Designing a minibinder for a pancrustacean C2 domain

The target, a C2 domain-containing protein from Pancrustacea, possibly just one domain of it: MSRENSLGEILFSLSYLPTAERLTVVIVKARNLQFAGPSGDPYVKVYLLRNGKKVHKKKTQSKRNETCPIFNEAMIFSVPNNALQGLEVRVTVADSSGVIGHVIVGGAAAGKALSHWTQMLASLRKPVAMWHPLLQPQHLP

The starting binder, a 63-residue miniprotein: MEKKKSKKEELEMLEEIIKALINLYNAFKKDFEKNGKGEDPEAFIEEFMNNAEFMIKIHAEDR

The two are predicted to dock like this:
Amino acid sequence: MSRENSLGEILFSLSYLPTAERLTVVIVKARNLQFAGPSGDPYVKVYLLRNGKKVHKKKTQSKRNETCPIFNEAMIFSVPNNALQGLEVRVTVADSSGVIGHVIVGGAAAGKALSHWTQMLASLRKPVAMWHPLLQPQHLP
Amino acid sequence: MEKKKSKKEELEMLEEIIKALINLYNAFKKDFEKNGKGEDPEAFIEEFMNNAEFMIKIHAEDR
């Protein structure tokens, strides 16, 4: 019996183009979402945090009553090369009843979240996508 | 593979890919227009194409 995916999983890609100072996050899809309440209308919020402070925010459209929604929404952020070291990308899946779960990727992360960030930085400007288990909000740094 | 997609399933996959590419293009276009970036159109096109190729792959392979 696995305890993985108790809140669901989110698939997104990351890419960074240094010459344009462009971070691209593509929110592809989610699966096995555990809705926060009866509405069942999930969407994804992405925050950029620099040194712990929210500096940018974007969100997807909502999907109605889908535990495996497909978003396919690109989110493009201007991120100077010197800002990457202190940057975190918080991907939050929520519905109108509240937060379903989140994942934070960045240089200060651990495990798969750090691996995703590291592989993005090592890529030759190609996107890297990974599935991440959603974590409860109390796991925020 | 014995699980060959039906014509209906192939068309649905193509439609999902097309929608994904349109979304990607609109996001790139909006960013370009808003931020005044990209005096280098070749770099912009190359980045878009890298993301587009990836989106096609991920939907075709369900990764």
């Amino acid at each position: 019996m696995s305890r993985e995916n108790s809140l669901g999983e989110i698939l997104f890609s990351l890419s960074y183009l240094p010459t344009a100072e462009r971070l691209t996050v593509v929110i592809v899809k989610a699966r096995n979402l555990q809705f926060a309440g009866p509405s069942g209308d999930p969407y994804v919020k992405v925050y950029l945090l620099r040194n712990g402070k929210k500096v940018h925010k974007k969100k997807t459209q909502s999907k109605r009553n889908e535990t495996c929604p497909i978003f396919n929404e690109a989110m493009i952020f201007s991120v100077p090369n010197n800002a990457l070291q202190g940057l975190e990308v918080r991907v939050t899946v929520a519905d109108s009843s509240g937060v379903i779960g989140h994942v934070i990727v960045g240089g200060a992360a651990a495990g798969k979240a750090l691996s995703h960030w590291t592989q993005m930085l090592a890529s030759l400007r190609k996107p890297v996508a990974m599935w991440h288990p959603l974590l409860q909000p109390q796991h925020l740094p | 593979m014995e699980k060959k997609k039906s014509k209906k399933e192939e068309l649905e996959m193509l439609e999902e890919i097309i929608k994904a590419l349109i979304n990607l293009y609109n996001a790139f276009k909006k960013d370009f227009e808003k931020n005044g970036k990209g005096e280098d159109p070749e770099a912009f096109i190359e980045e878009f194409m890298n993301n587009a190729e990836f989106m096609i792959k991920i939907h075709a392979e369900d990764r």

The site is a face of the target's strands, including L17, R22, T24, V26, V28, N72, A74 and I76, bordered by loop residues such as R125 and P127. Two binder helices lie against it. Every structure and binding effect here is predicted by computation, not measured. Each step makes swaps in the binder's parent sequence, the best design so far.

1. Problem: In the first helix, A27 rests on target A74; in the second, F54 lies against target S13, P127 and A129. If we make A27W and F54Y, do we lose affinity? Solution: Yes, predicted affinity falls, and the parent stays. The model finds no reliable placement for this binder. Tryptophan may crowd a spot that fits alanine, but we cannot separate the two swaps.

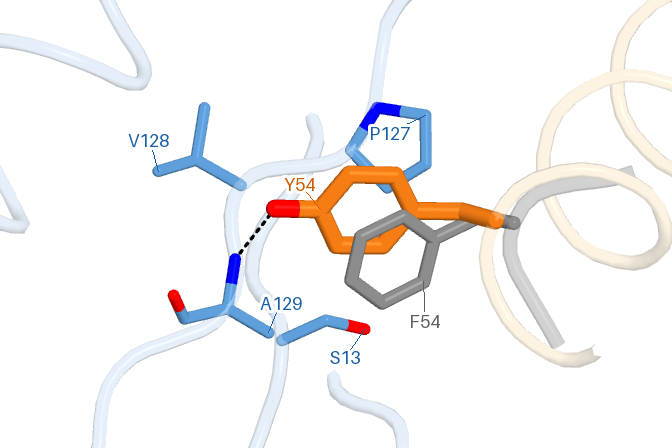
F54Y beside target S13, P127, V128 and A129, with the old side chain gray, the new one orange and target residues blue. Only one of the repeated predictions is pictured each time, with dashes for its possible hydrogen bonds; some don't hold up in repeat predictions, and the text doesn't count them.

2. Problem: A43, in the second helix, only grazes target L17. What is your verdict on A43E: a help, a hindrance, or neither? Solution: Neither, by prediction, so we keep alanine. The glutamate hydrogen-bonds to target T19 and forms a salt bridge with target R125. Perhaps these bonds merely repay the cost of displacing water.

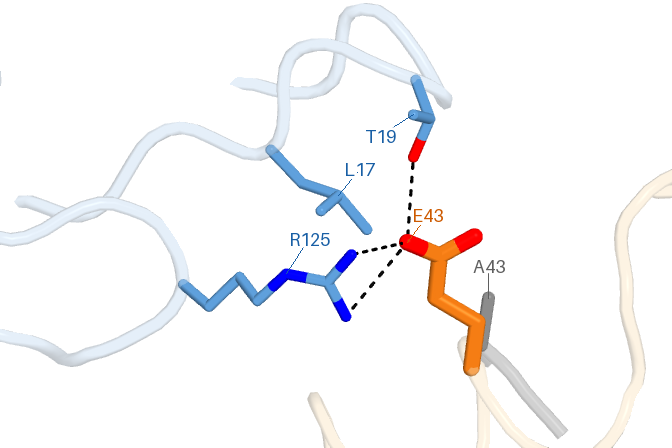
A43E with target L17, T19 and R125.

3. Problem: M55, in the second helix, touches target V26 and N72, and the terminal R63 makes a backbone hydrogen bond to target W131. Claim: the M55L, R63I variant and the parent bind about equally. True or false? Solution: False; the variant is predicted to bind better and becomes the parent. L55 keeps the V26 contact, while I63 makes a backbone hydrogen bond to target K29. Leucine favors helices and may suit the greasy valine surface, though either swap could be responsible.

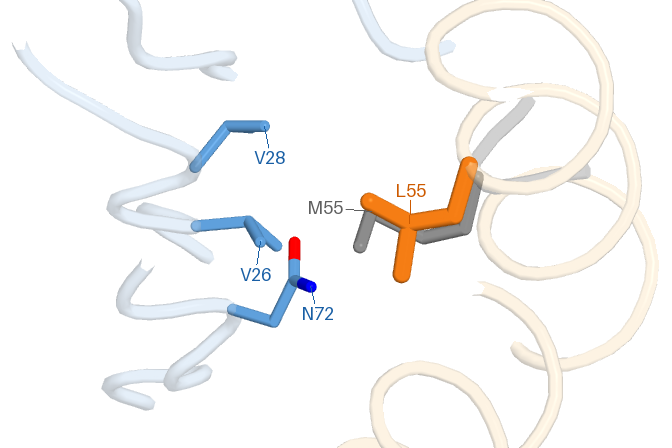
M55L with target V26, V28 and N72.

4. Problem: F28, in the first helix, lies on target T24 and I76. If the parent acquires F28D, which way does binding move? Solution: Far downward in the prediction, so F28 stays. Aspartate forms a salt bridge with target R22 but gives up the ring's packing. Binder E39 loses its own bridge to R22, and L55 and I63 lose their holds on target V26 and K29. A charge pair seems a poor replacement for nonpolar cover.

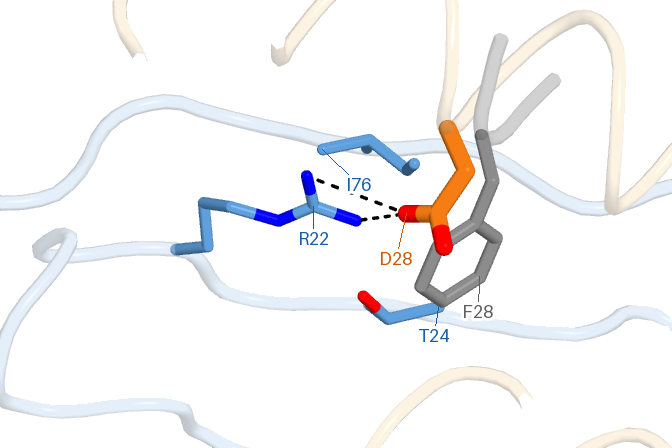
F28D with target R22, T24 and I76.

5. Problem: E47, in the second helix, touches target L17 and pairs with target R22. If we make E47N, do we lose affinity? Solution: No, we gain predicted affinity, and carry N47 forward. It keeps L17 and trades the salt bridge for a hydrogen bond to target T24. Binder D31 and N35 gain contacts with R22, while binder F44 loses one and binder N23 loses its bond to target N72. With other acids already serving R22, a shorter, neutral side chain may sit more comfortably beside L17.

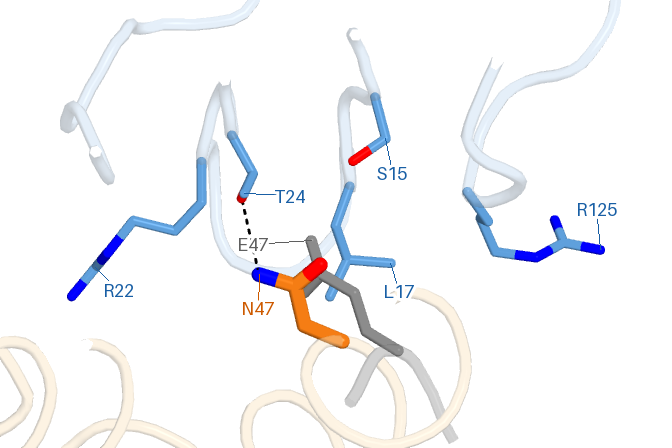
E47N with target S15, L17, R22, T24 and R125.

6. Problem: D62, in the binder's tail, forms a salt bridge with target K29. Is D62G a help, a hindrance, or neither? Solution: Neither, really; computed binding hardly changes and the parent stands. Glycine makes no lasting contact, which suggests this bridge is worth little, as is common at flexible ends.

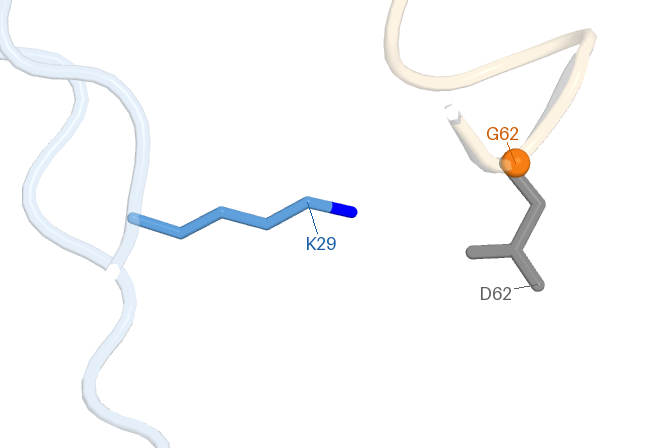
D62G with target K29.

7. Problem: F54 covers target S13, P127, V128 and A129, and I63 has its backbone bond to target K29. True or false: the F54L, I63N variant binds about as well as the parent? Solution: True, as modelled, and neither swap is kept. L54 reaches only P127 and V128, N63 has no stable contact, and binder N51 settles against P127. The ring and the terminal bond look dispensable, although opposing effects could be cancelling.

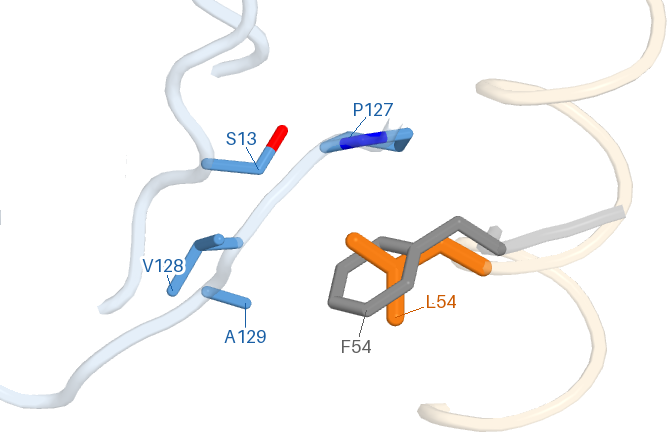
F54L with target S13, P127, V128 and A129.

8. Problem: A27 sits on target A74, while N51, in the second helix, only brushes target S15, T24, V26 and P127. Suppose the parent acquires A27Y and N51R: where does binding go? Solution: Steeply downward, the model predicts, and we discard both. No trustworthy complex emerges, so there are no new contacts to read. Both swaps add bulk, and either might prop the surfaces apart.

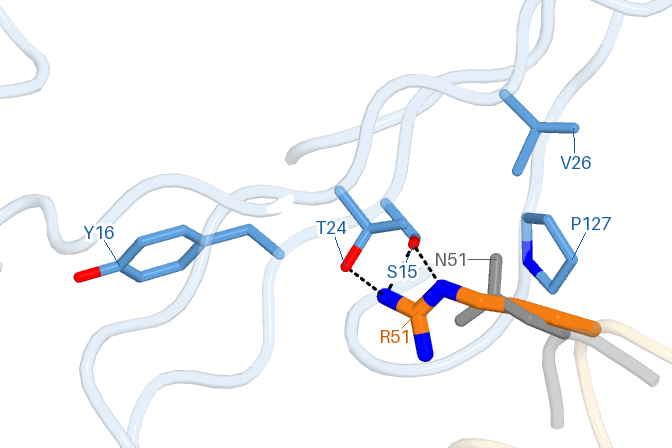
N51R with target S15, Y16, T24, V26 and P127.

9. Problem: E39, in the loop between the helices, pairs with target R22. Does E39D cost us affinity? Solution: No, predicted affinity is kept, though without a gain the parent remains. The shorter acid still bridges to R22, so either length appears to serve. Binder N47 loses its hydrogen bond to target T24 at no evident cost.

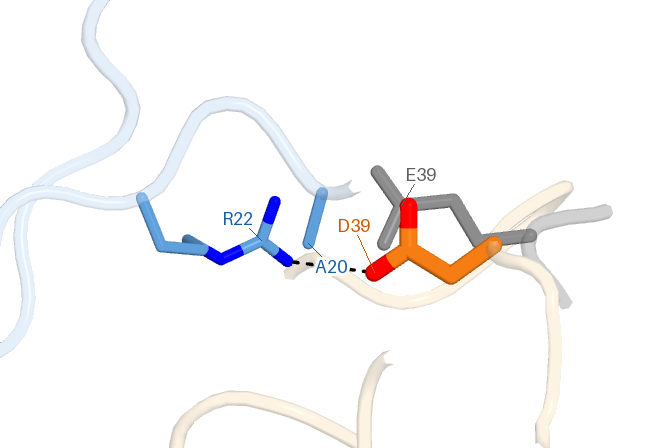
E39D with target A20 and R22.

10. Problem: A43 lies just within reach of target L17, T19 and A20. Could you give a verdict on A43F: help, hindrance, or neither? Solution: Neither is the prediction, and A43 remains. The ring settles on T19 and A20. Since glutamate also adds contacts here without benefit, this is probably a tolerant edge of the site.

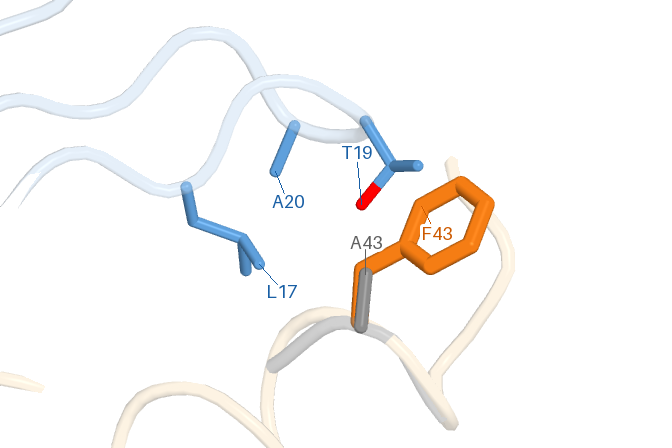
A43F with target L17, T19 and A20.

11. Problem: N51 makes only glancing contact with target S15, T24, V26 and P127. Claim: the N51M variant and the parent bind about equally. True or false? Solution: False; the variant is predicted to bind far worse and is dropped. Methionine presses on V26 and P127, and binder N23 regains its bond to target N72, but binder F28 and N47 both lose hold of target T24. A longer side chain may wedge its neighbors away, which would also fit the arginine in step 8.

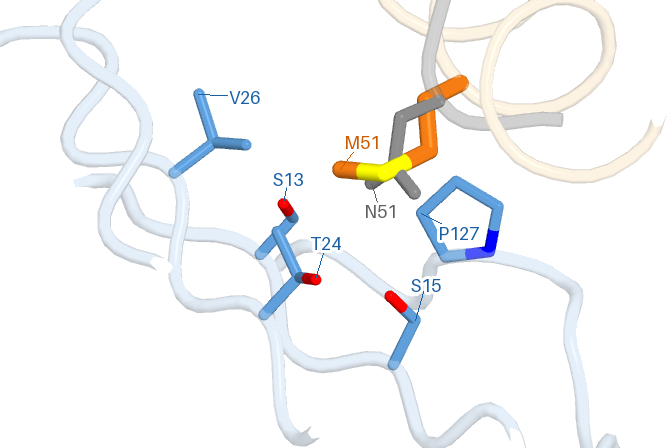
N51M with target S13, S15, T24, V26 and P127.

12. Problem: N50, in the second helix, hydrogen-bonds to the backbone of target R125. With N50F in the parent, which direction would binding move? Solution: Downward, by prediction, so N50 is retained. The ring leans on target K126, and both the R125 bond and binder N47's bond to target T24 disappear. Phenylalanine's side chain cannot hydrogen-bond to a backbone, which plausibly explains the loss.

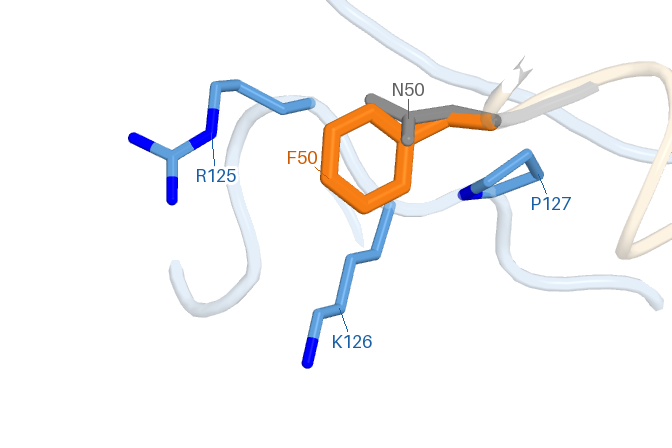
N50F with target R125, K126 and P127.

13. Problem: F28 spans target T24 and I76. If we make F28K, do we lose affinity? Solution: Yes, computed affinity falls, and we keep the parent. Lysine still touches I76 but leaves T24. Binder E39 exchanges its bridge to target R22 for contact with target A20, binder N47 loses its T24 bond, and binder N23 recovers its bond to target N72. Both charges do worse here, probably because the patch prefers a broad nonpolar group; lysine's greasy stem may soften the loss relative to aspartate.

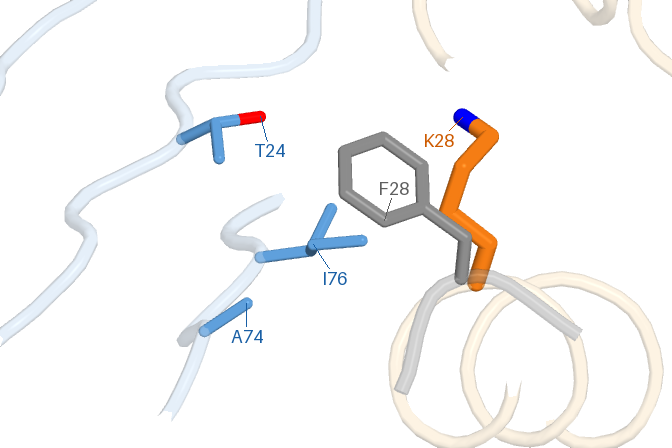
F28K with target T24, A74 and I76.

14. Problem: E16, in the first helix, skims target I70 and N72. Would you call E16K a help, a hindrance, or neither? Solution: Neither, in the model, and the parent is unchanged. Lysine rests against I70. That reversing the charge matters so little suggests a peripheral position.

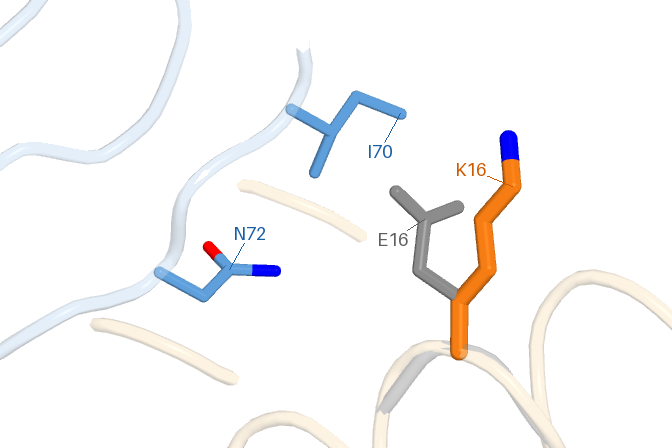
E16K with target I70 and N72.

15. Problem: F54 lies across target S13, P127, V128 and A129. True or false: the F54M variant and the parent bind about equally? Solution: False; predicted binding improves, and the variant becomes the parent. Methionine keeps S13, P127 and A129, gives up V128 and reaches target V26, while binder N50 and N51 close onto P127. Its flexible, unbranched chain may follow this surface better than a rigid ring, or the shorter leucine of step 7.

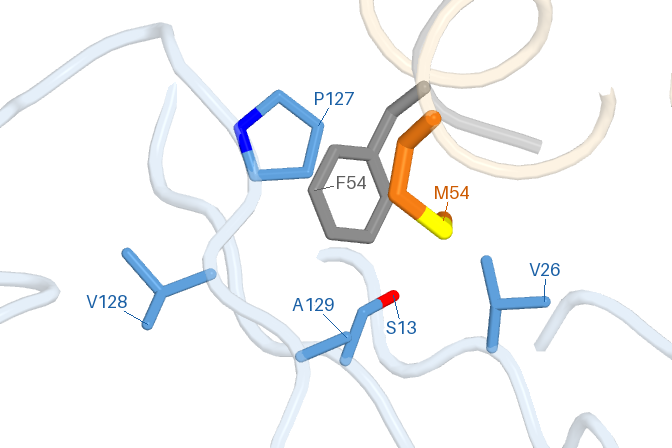
F54M with target S13, V26, P127, V128 and A129.

16. Problem: L24, in the first helix, is in faint contact with target V26 and A74. Imagine the parent acquires L24T: which way does binding move? Solution: Probably nowhere; the prediction stays flat and L24 is kept. Threonine just grazes target N72 and A74, while binder M54 loses target A129 and binder D62 loses target K29. Neither side chain at 24 seems to contribute much directly.

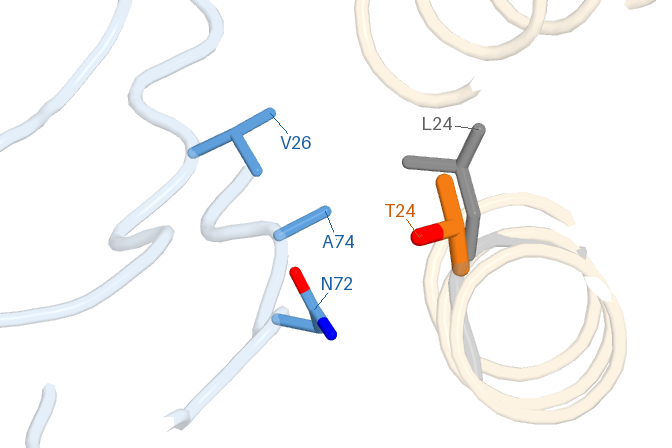
L24T with target V26, N72 and A74.

The best design comes from step 15, carries E47N, F54M, M55L and R63I, and is predicted to bind far better than the start: MEKKKSKKEELEMLEEIIKALINLYNAFKKDFEKNGKGEDPEAFIENFMNNAEMLIKIHAEDI

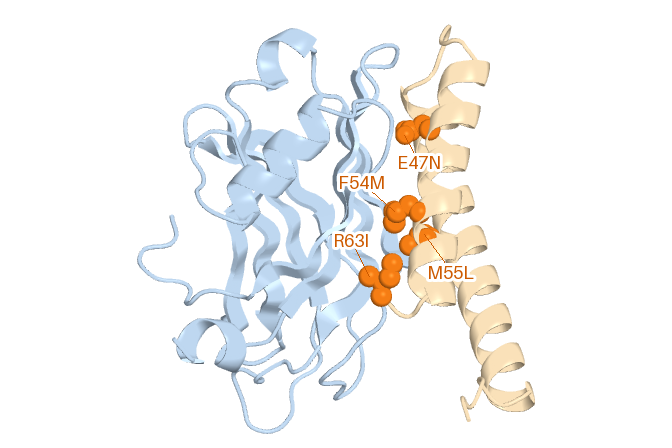
The final complex, with the target pale blue, the binder pale orange and side chains that differ from the start as orange spheres.

What does this target want? The predictions favor nonpolar cover across its strands: binder F28 on target T24, A74 and I76, and a flexible M54 between target V26 and P127. Binder L55 and I58 extend that cover to target V28, although L55 is tested only alongside I63, and I58 not at all. They also favor compact, neutral polar side chains at binder 47, 50 and 51, where asparagines meet target T24, the R125 backbone and P127. Binder D31, E39 and E46 supply acids for target R22 and R125, but the new salt bridges tried bring no gain.

The predictions argue against charge at binder 28, a ring at 50 and a long side chain at 51. Alanine looks the safer choice at 27, though the aromatics there are tried only in pairs of swaps. Binder positions 16, 24, 43 and 62 tolerate the swaps tried and offer no predicted improvement.